Reading the interface between a minibinder and a DUF222 domain-containing protein

The binder covers a patch of its target, a DUF222 domain-containing protein, where a loop lies beside several helices. The loop presents a methionine and a tyrosine among charged residues, and the helices add acidic, basic and nonpolar side chains. Every structure and binding outcome described here comes from computational prediction rather than measurement.

The target sequence is: MTRFGDRDRSLEELERDCWPAPLGVETRLMATARELRRKPLGGLTVEDMRLLIGQDVGLAHLLPLAVEVLRSDPLAKGDMYEGDLLSAVLTRSAEVWGESPELRREVRLIVSELAEVPPALKRQVEGFLAL

The starting minibinder, 75 residues long, is: MKTLEELFKELQKSKDKKEKKKILMQMREKAAGYEEGKALLKAIDDIMTDTDDEQLFEQLEKAYNEFIKEIKAKQ

Computed backbone of the complex, before any changes:
Amino acid sequence: MTRFGDRDRSLEELERDCWPAPLGVETRLMATARELRRKPLGGLTVEDMRLLIGQDVGLAHLLPLAVEVLRSDPLAKGDMYEGDLLSAVLTRSAEVWGESPELRREVRLIVSELAEVPPALKRQVEGFLAL
Amino acid sequence: MKTLEELFKELQKSKDKKEKKKILMQMREKAAGYEEGKALLKAIDDIMTDTDDEQLFEQLEKAYNEFIKEIKAKQ
Repeated sequence: MTRFGDRDRSLEELERDCWPAPLGVETRLMATARELRRKPLGGLTVEDMRLLIGQDVGLAHLLPLAVEVLRSDPLAKGDMYEGDLLSAVLTRSAEVWGESPELRREVRLIVSELAEVPPALKRQVEGFLAL
Repeated sequence: MKTLEELFKELQKSKDKKEKKKILMQMREKAAGYEEGKALLKAIDDIMTDTDDEQLFEQLEKAYNEFIKEIKAKQ
């Protein structure tokens, strides 16, 4: 569980895992993920979390933070579209939710309280609820 | 903060050349760094020279739709 004091620390510090320098060409997406893993958790933007969560990076620490944001603003926006953070959260594998049943319940509550589900998120919500 | 999707909608509605250029620059920043965004960045740069060009706008719209589709597919 991510605690208040942990927000001064980065994923790199919390996971005690420094990603090695790439041996060959690294995609821009993975280069960005490497940089973001060195940022304090409290400094991560919604877009940063959307990107990292979508790549299954740092889920143990980031999913609780993302859920905290989504409780206040379920359709929180990164850089791409309304609800893109929720989209990244909803599309995690069943294995992720099996390891985090409390967060699964919180996300179910968040989606159940949405007044209107944007059309772009409908399938993802349905897929999540079927887990 | 406005998303790429919101910026594109504003671009479609804008009638002022200075406003259009400002929106295009913001869209450029949101798409920068994505391999999938190369066509969109080129289309943005192209239409920056004449923001009222209908053919360039059609190219921009096509590139934008493909970029958003690819971003959504990766999640």

At the start, the backbone of binder Leu4 and Glu5 hydrogen-bonds to the backbone of target Asp79 and Met80, while side chains from elsewhere in the binder gather around target Met80 and Tyr81. All mutations are in the binder, and each mutant is made from and compared with the incumbent, the best design so far.

1. Binder Gly33 sits in a loop and only grazes target Arg28. Would ordering G33E give a better binder? No, the prediction is for an equivalent one. Glu33 rests against target Arg28 and Thr32, hydrogen-bonds to the latter and makes a backbone hydrogen bond with target Leu29. These added contacts bring no clear benefit, so the glycine stays.

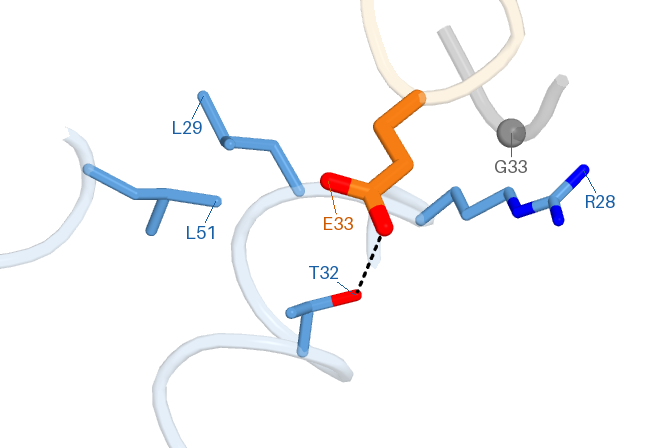
G33E is shown with the old residue in gray, the new one in orange, and target Arg28, Leu29, Thr32 and Leu51 in blue. Only one of the repeated predictions is pictured each time, with dashes for its possible hydrogen bonds; the description keeps to bonds found in a majority of the models.

2. Binder Phe67, in helix 4, lies against target Met80. Where does F67K stand relative to the incumbent? Far behind in predicted binding, with no reliable placement on the target. Probably a charged side chain is a poor substitute for the nonpolar ring that covers the methionine.

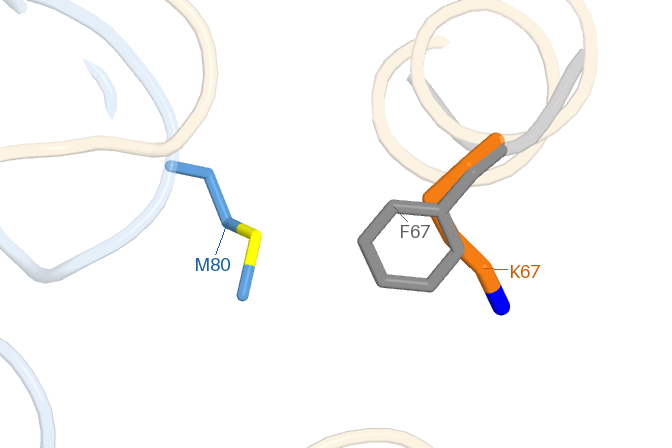
F67K is laid onto the earlier design's pose beside target Met80.

3. Binder Leu4, in helix 1, touches target Met80 and bonds to the backbone of target Asp79. Binder Tyr34, in a loop, touches the same methionine and hydrogen-bonds to target Glu47 and Arg50. Does L4F+Y34S strengthen binding? No, predicted binding gets weaker, and the pose is uncertain. Serine is probably too short to replace the tyrosine's contacts, but either mutation could be responsible.

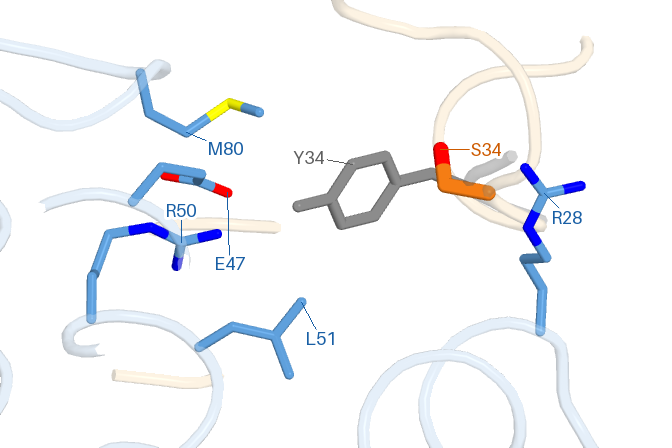
Y34S is laid onto the earlier design's pose near target Glu47, Arg50 and Met80.

4. Binder Lys30, in helix 2, forms a salt bridge with target Asp79. Would K30R make a better binder? No, it is predicted to make a worse one, with no dependable pose. Arginine keeps the positive charge, which suggests that the size or shape of the charged group also matters here.

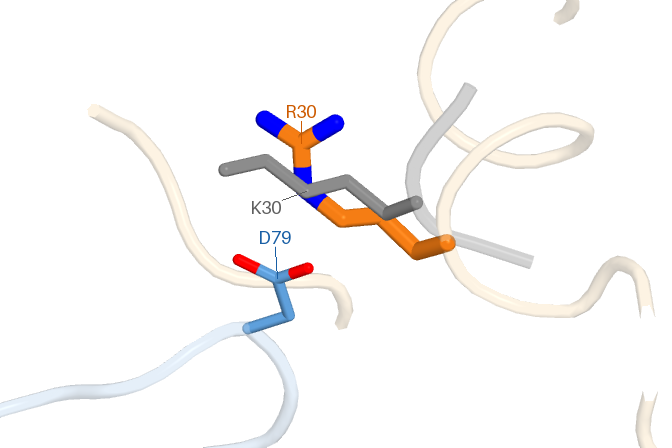
K30R is shown beside target Asp79.

5. In binder helix 4, Ile68 just brushes target Met80, and Lys72 lies against target Tyr81. Where does I68M+K72R stand? Ahead in predicted binding, so it becomes the incumbent. Met68 and Arg72 both contact target Tyr81. The flexible methionine may reach a ring that isoleucine cannot, although this mutant alone cannot divide the credit.

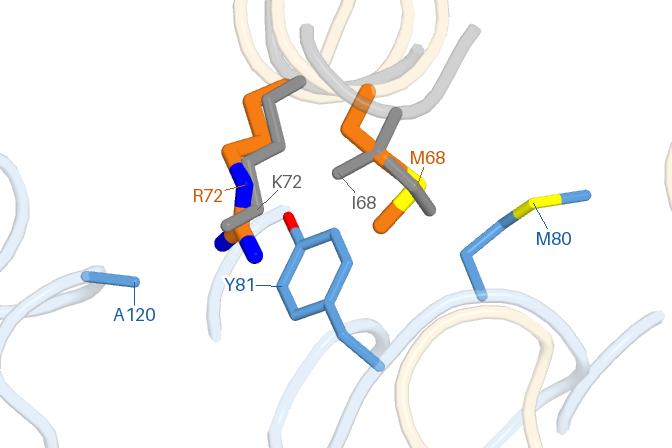
I68M+K72R is shown with target Met80, Tyr81 and Ala120.

6. In the incumbent, binder Tyr34 hydrogen-bonds to target Arg50 and leans on target Met80. Does Y34E strengthen binding? No, computed binding weakens. Glu34 forms a salt bridge with target Arg50, but loses the methionine contact and sits near negatively charged target Glu47. Repulsion and lost packing probably outweigh the new charge pair.

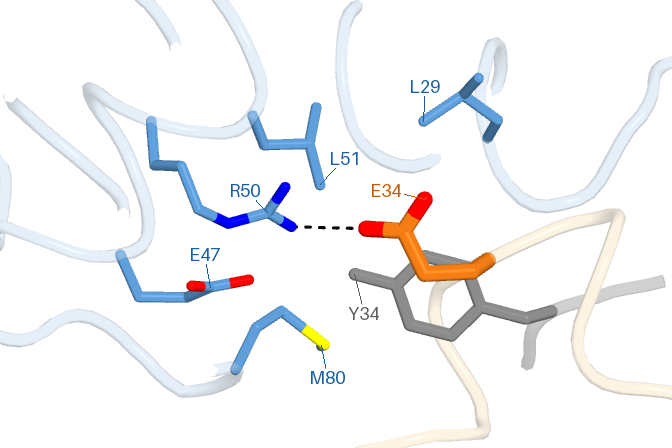
Y34E is shown among target Glu47, Arg50 and Met80.

7. Binder Glu5, in helix 1, bonds through its backbone to target Met80 and touches target Tyr81. Would ordering E5R improve on the incumbent? No, a worse binder is expected. Arg5 keeps both interactions, so the contacts do not explain the loss. One possibility is that a positive charge is less welcome at the start of a helix.

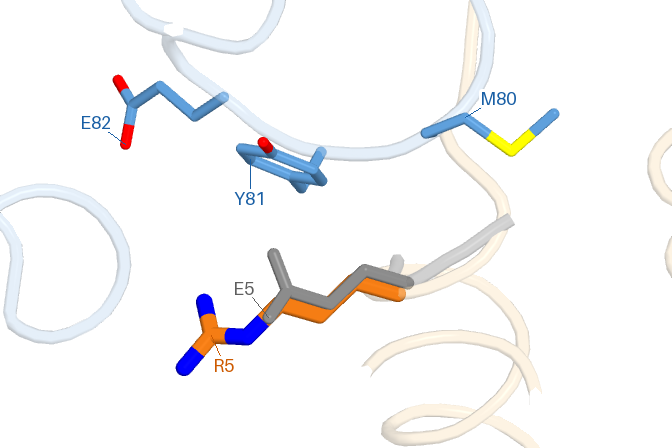
E5R is shown with target Met80, Tyr81 and Glu82.

8. Binder Ile71, in helix 4, touches target Met80. How does I71F compare with the incumbent? It is far ahead in predicted binding and is carried forward. Phe71 keeps that contact and reaches target Arg50 and Tyr81, while binder Leu4 gains a backbone hydrogen bond with target Met80. The larger, flat ring likely fills space that isoleucine leaves open.

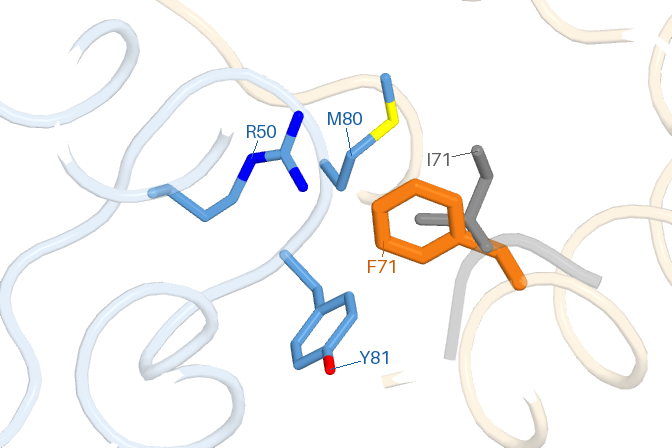
I71F is shown with target Arg50, Met80 and Tyr81.

9. Binder Gly33 makes only glancing contact with target Arg28 and Leu29. Does G33K strengthen binding? Yes, predicted binding improves, and this mutant becomes the incumbent. Lys33 lies against target Arg28, Leu29 and Leu51 and makes a backbone hydrogen bond with target Leu29, though binder Leu4 loses its extra backbone bond. Glutamate makes the same bond to target Leu29 without benefit, so the gain may come from lysine's long chain reaching target Leu51, or from its charge suiting nearby acidic residues.

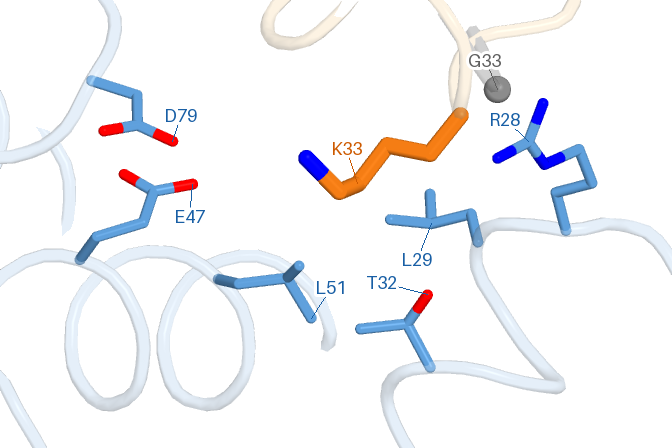
G33K is shown with target Arg28, Leu29, Glu47, Leu51 and Asp79.

10. Binder Arg72 rests on target Tyr81. Would going back to lysine with R72K give a better binder? No, the two are predicted to be about equal, and arginine stays. Lys72 touches the same tyrosine, so either long side chain seems to serve. This points to Met68 as the likelier source of the gain in mutant 5.

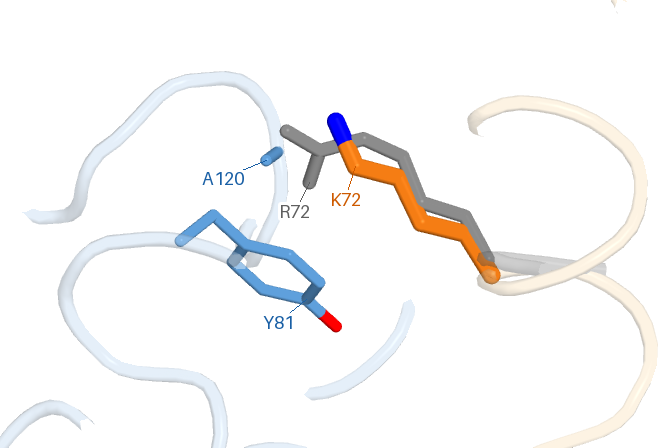
R72K is shown with target Tyr81 and Ala120.

11. Binder Tyr34 now contacts target Leu29 and Met80 and hydrogen-bonds to target Arg50. Where does Y34W stand? Far behind the incumbent in modelled binding. Trp34 touches target Leu29, Arg50, Leu51 and Met80, but the hydrogen bond is gone. Binder Lys33 also trades its packing against target Leu29 for salt bridges with target Glu47 and Asp79. The missing hydroxyl and extra bulk probably cost more than these contacts return.

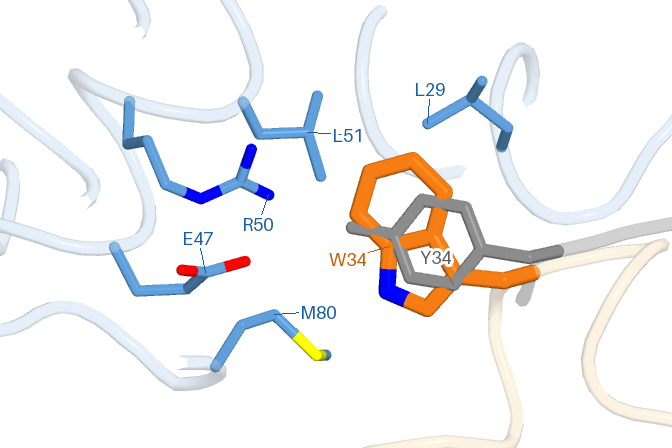
Y34W is shown with target Leu29, Arg50, Leu51 and Met80.

12. Binder Thr3, just before helix 1, nestles against target Lys77, Asp79, Met80 and Tyr81. Does T3F strengthen binding? No, predicted binding gets much weaker. Phe3 keeps those neighbours and adds target Glu82, but binder Glu6 loses its salt bridge with target Lys77. The ring may crowd this junction, and it cannot cap the start of a helix as threonine often does.

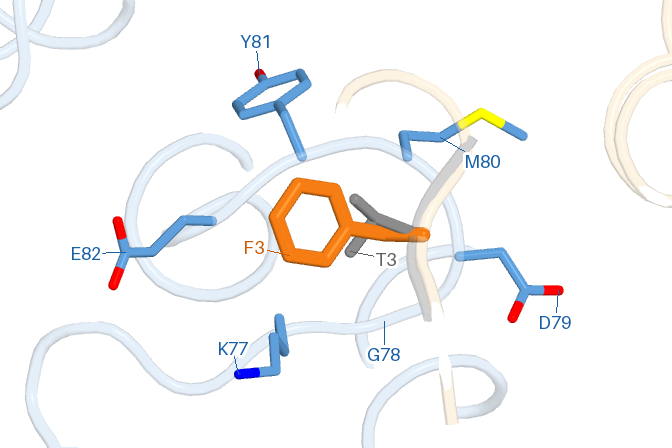
T3F is shown beside target residues Lys77 through Glu82.

13. Binder Lys30 pairs with target Asp79, while binder Tyr34 meets target Leu29, Arg50 and Met80. Would ordering K30R+Y34F give a better binder? No, the prediction is for a worse one. Arg30 touches target Asp79 without a salt bridge, and Phe34 keeps only the methionine contact. Both losses are plausible causes, but K30R is unfavorable by itself in mutant 4, so the cost of removing the hydroxyl remains unclear.

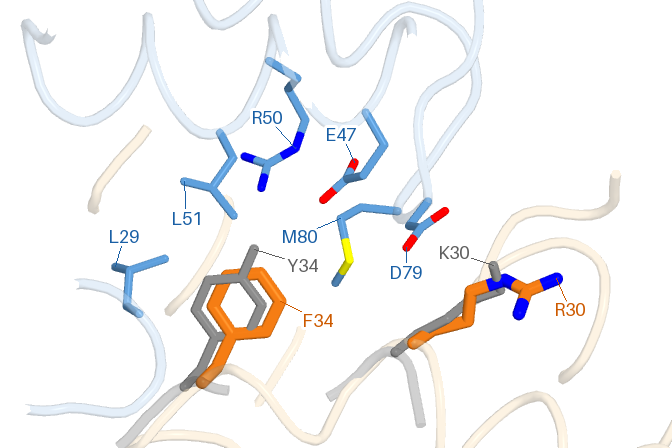
K30R+Y34F is shown with target Leu29, Arg50, Asp79 and Met80.

14. Binder Lys33 lies along target Arg28, Leu29 and Leu51. Where does K33Y rank against the incumbent? Behind it in predicted binding. Tyr33 contacts target Arg28 and Thr32, giving up both leucines and the backbone hydrogen bond, and binder Phe71 loses touch with target Arg50. The rigid ring apparently cannot follow lysine's path, and a new salt bridge from binder Glu29 to target Arg28 does not make up the difference.

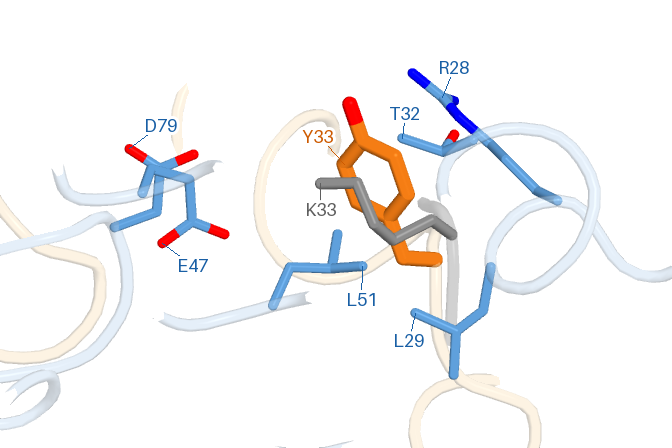
K33Y is shown with target Arg28, Leu29, Thr32 and Leu51.

15. Binder Phe71 sits against target Arg50, Met80 and Tyr81. Does F71D tighten binding? No, computed binding is far weaker. Asp71 makes a salt bridge with target Arg50 but loses the ring's packing. Together with the advantage of phenylalanine over isoleucine, this suggests that the site rewards broad nonpolar contact more than a charge pair.

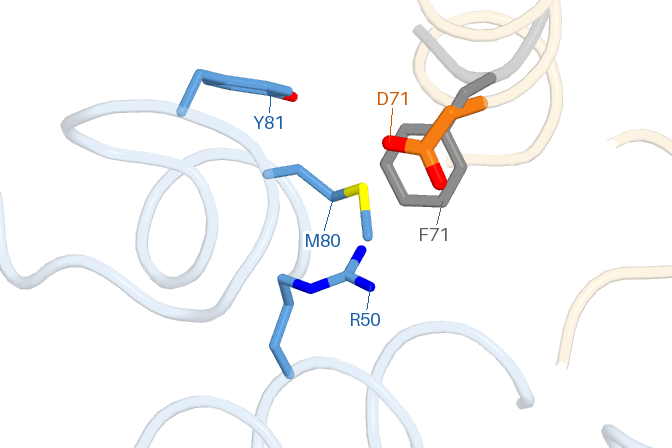
F71D is shown with target Arg50, Met80 and Tyr81.

16. Binder Lys33 contacts target Arg28, Leu29 and Leu51, and binder Arg72 contacts target Tyr81. Would K33W+R72Y be a better binder to order? No, it is predicted to be far worse, and its position on the target is uncertain. A poorly fitting ring at position 33 would agree with mutant 14, but the two mutations cannot be judged separately.

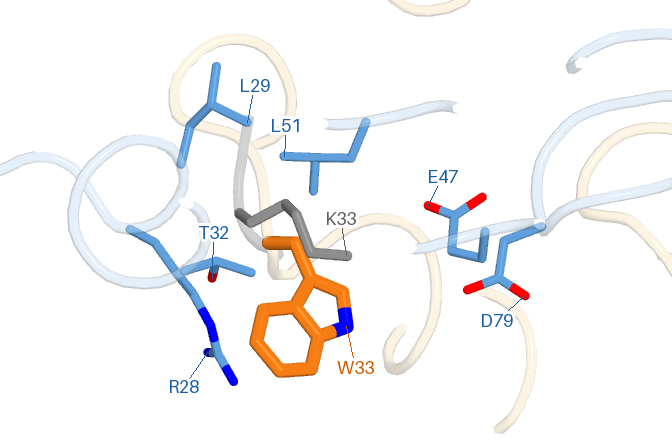
K33W is shown with target Arg28, Leu29, Thr32 and Leu51.

17. Binder Tyr34 engages target Leu29, Arg50 and Met80, while binder Glu35, in helix 3, scarcely reaches target Thr27. Where does Y34W+E35T stand? Far behind in predicted binding. Trp34 again gains packing and loses the hydrogen bond, and Thr35 stays at the fringe of the interface. Y34W alone also falls far behind, so tryptophan is the likely cause.

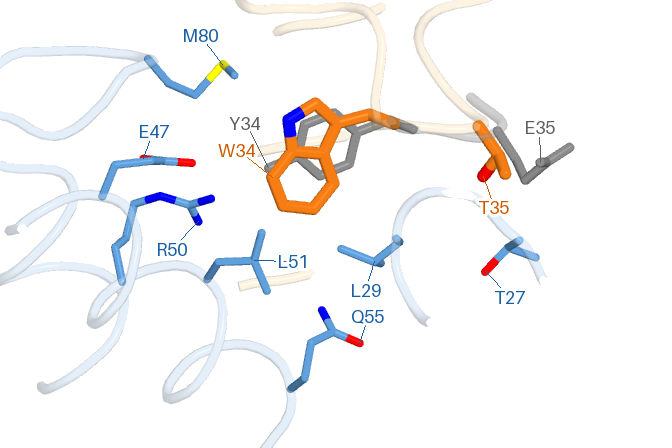
Y34W+E35T is shown with target Thr27, Leu29, Arg50, Leu51 and Met80.

18. Binder Lys30 holds its salt bridge with target Asp79. Does K30E strengthen binding? No, predicted binding is much weaker. The binder takes a different pose, in which Glu30 has no consistent partner on the target. Reversing the charge probably turns attraction to the aspartate into repulsion.

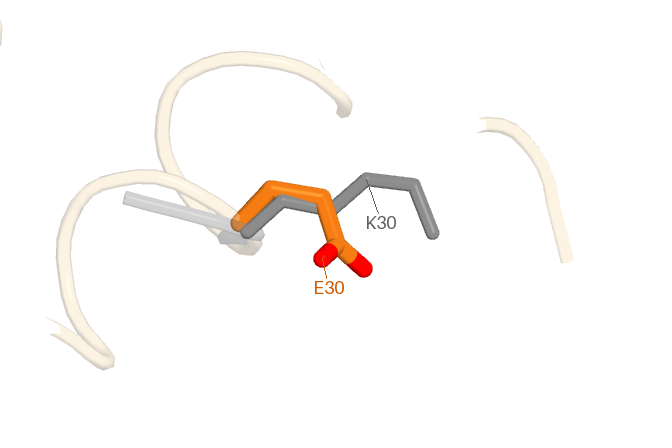
K30E is shown with the old binder laid onto the new pose and no target residue close enough to draw.

The best design overall is mutant 9, which carries G33K+I68M+I71F+K72R. It is predicted to bind far better than the starting design, and its interface is modelled with confidence.

Its sequence is: MKTLEELFKELQKSKDKKEKKKILMQMREKAAKYEEGKALLKAIDDIMTDTDDEQLFEQLEKAYNEFMKEFRAKQ

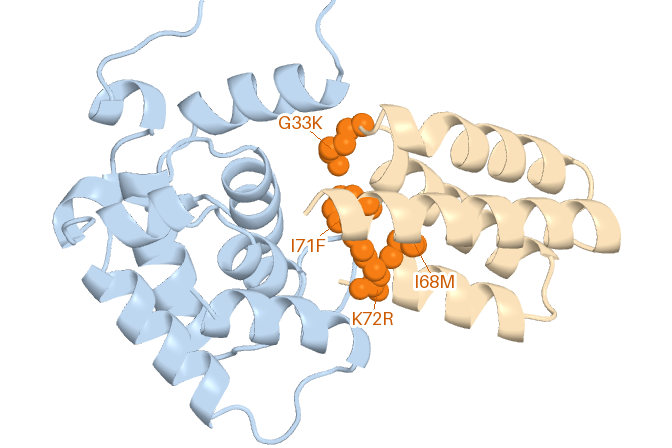
The whole final complex is shown with the target in pale blue, the binder in pale orange and the side chains of G33K+I68M+I71F+K72R as orange spheres.

The predictions favor a binder that surrounds target Met80 and Tyr81 with nonpolar side chains. In binder helix 4, this means phenylalanine at 67, phenylalanine at 71, where it also reaches target Arg50, and probably methionine at 68. Lysine and arginine serve about equally at 72. Near the binder's amino terminus, residues 4 and 5 pair with the backbone of the target loop, with threonine preferred to phenylalanine at 3 and glutamate to arginine at 5.

Around that core, the favored binder has lysine at 30 to pair with target Asp79, lysine at 33 to lie along target Leu29 and Leu51, and tyrosine at 34 to combine packing with a hydrogen bond to target Arg50. The predictions argue against lysine at binder position 67, aspartate at 71, arginine or glutamate at 30, aromatic rings at 3 or 33, and glutamate or tryptophan at 34. On this surface, they do not favor buying an extra contact or salt bridge at the expense of a side chain that already fits.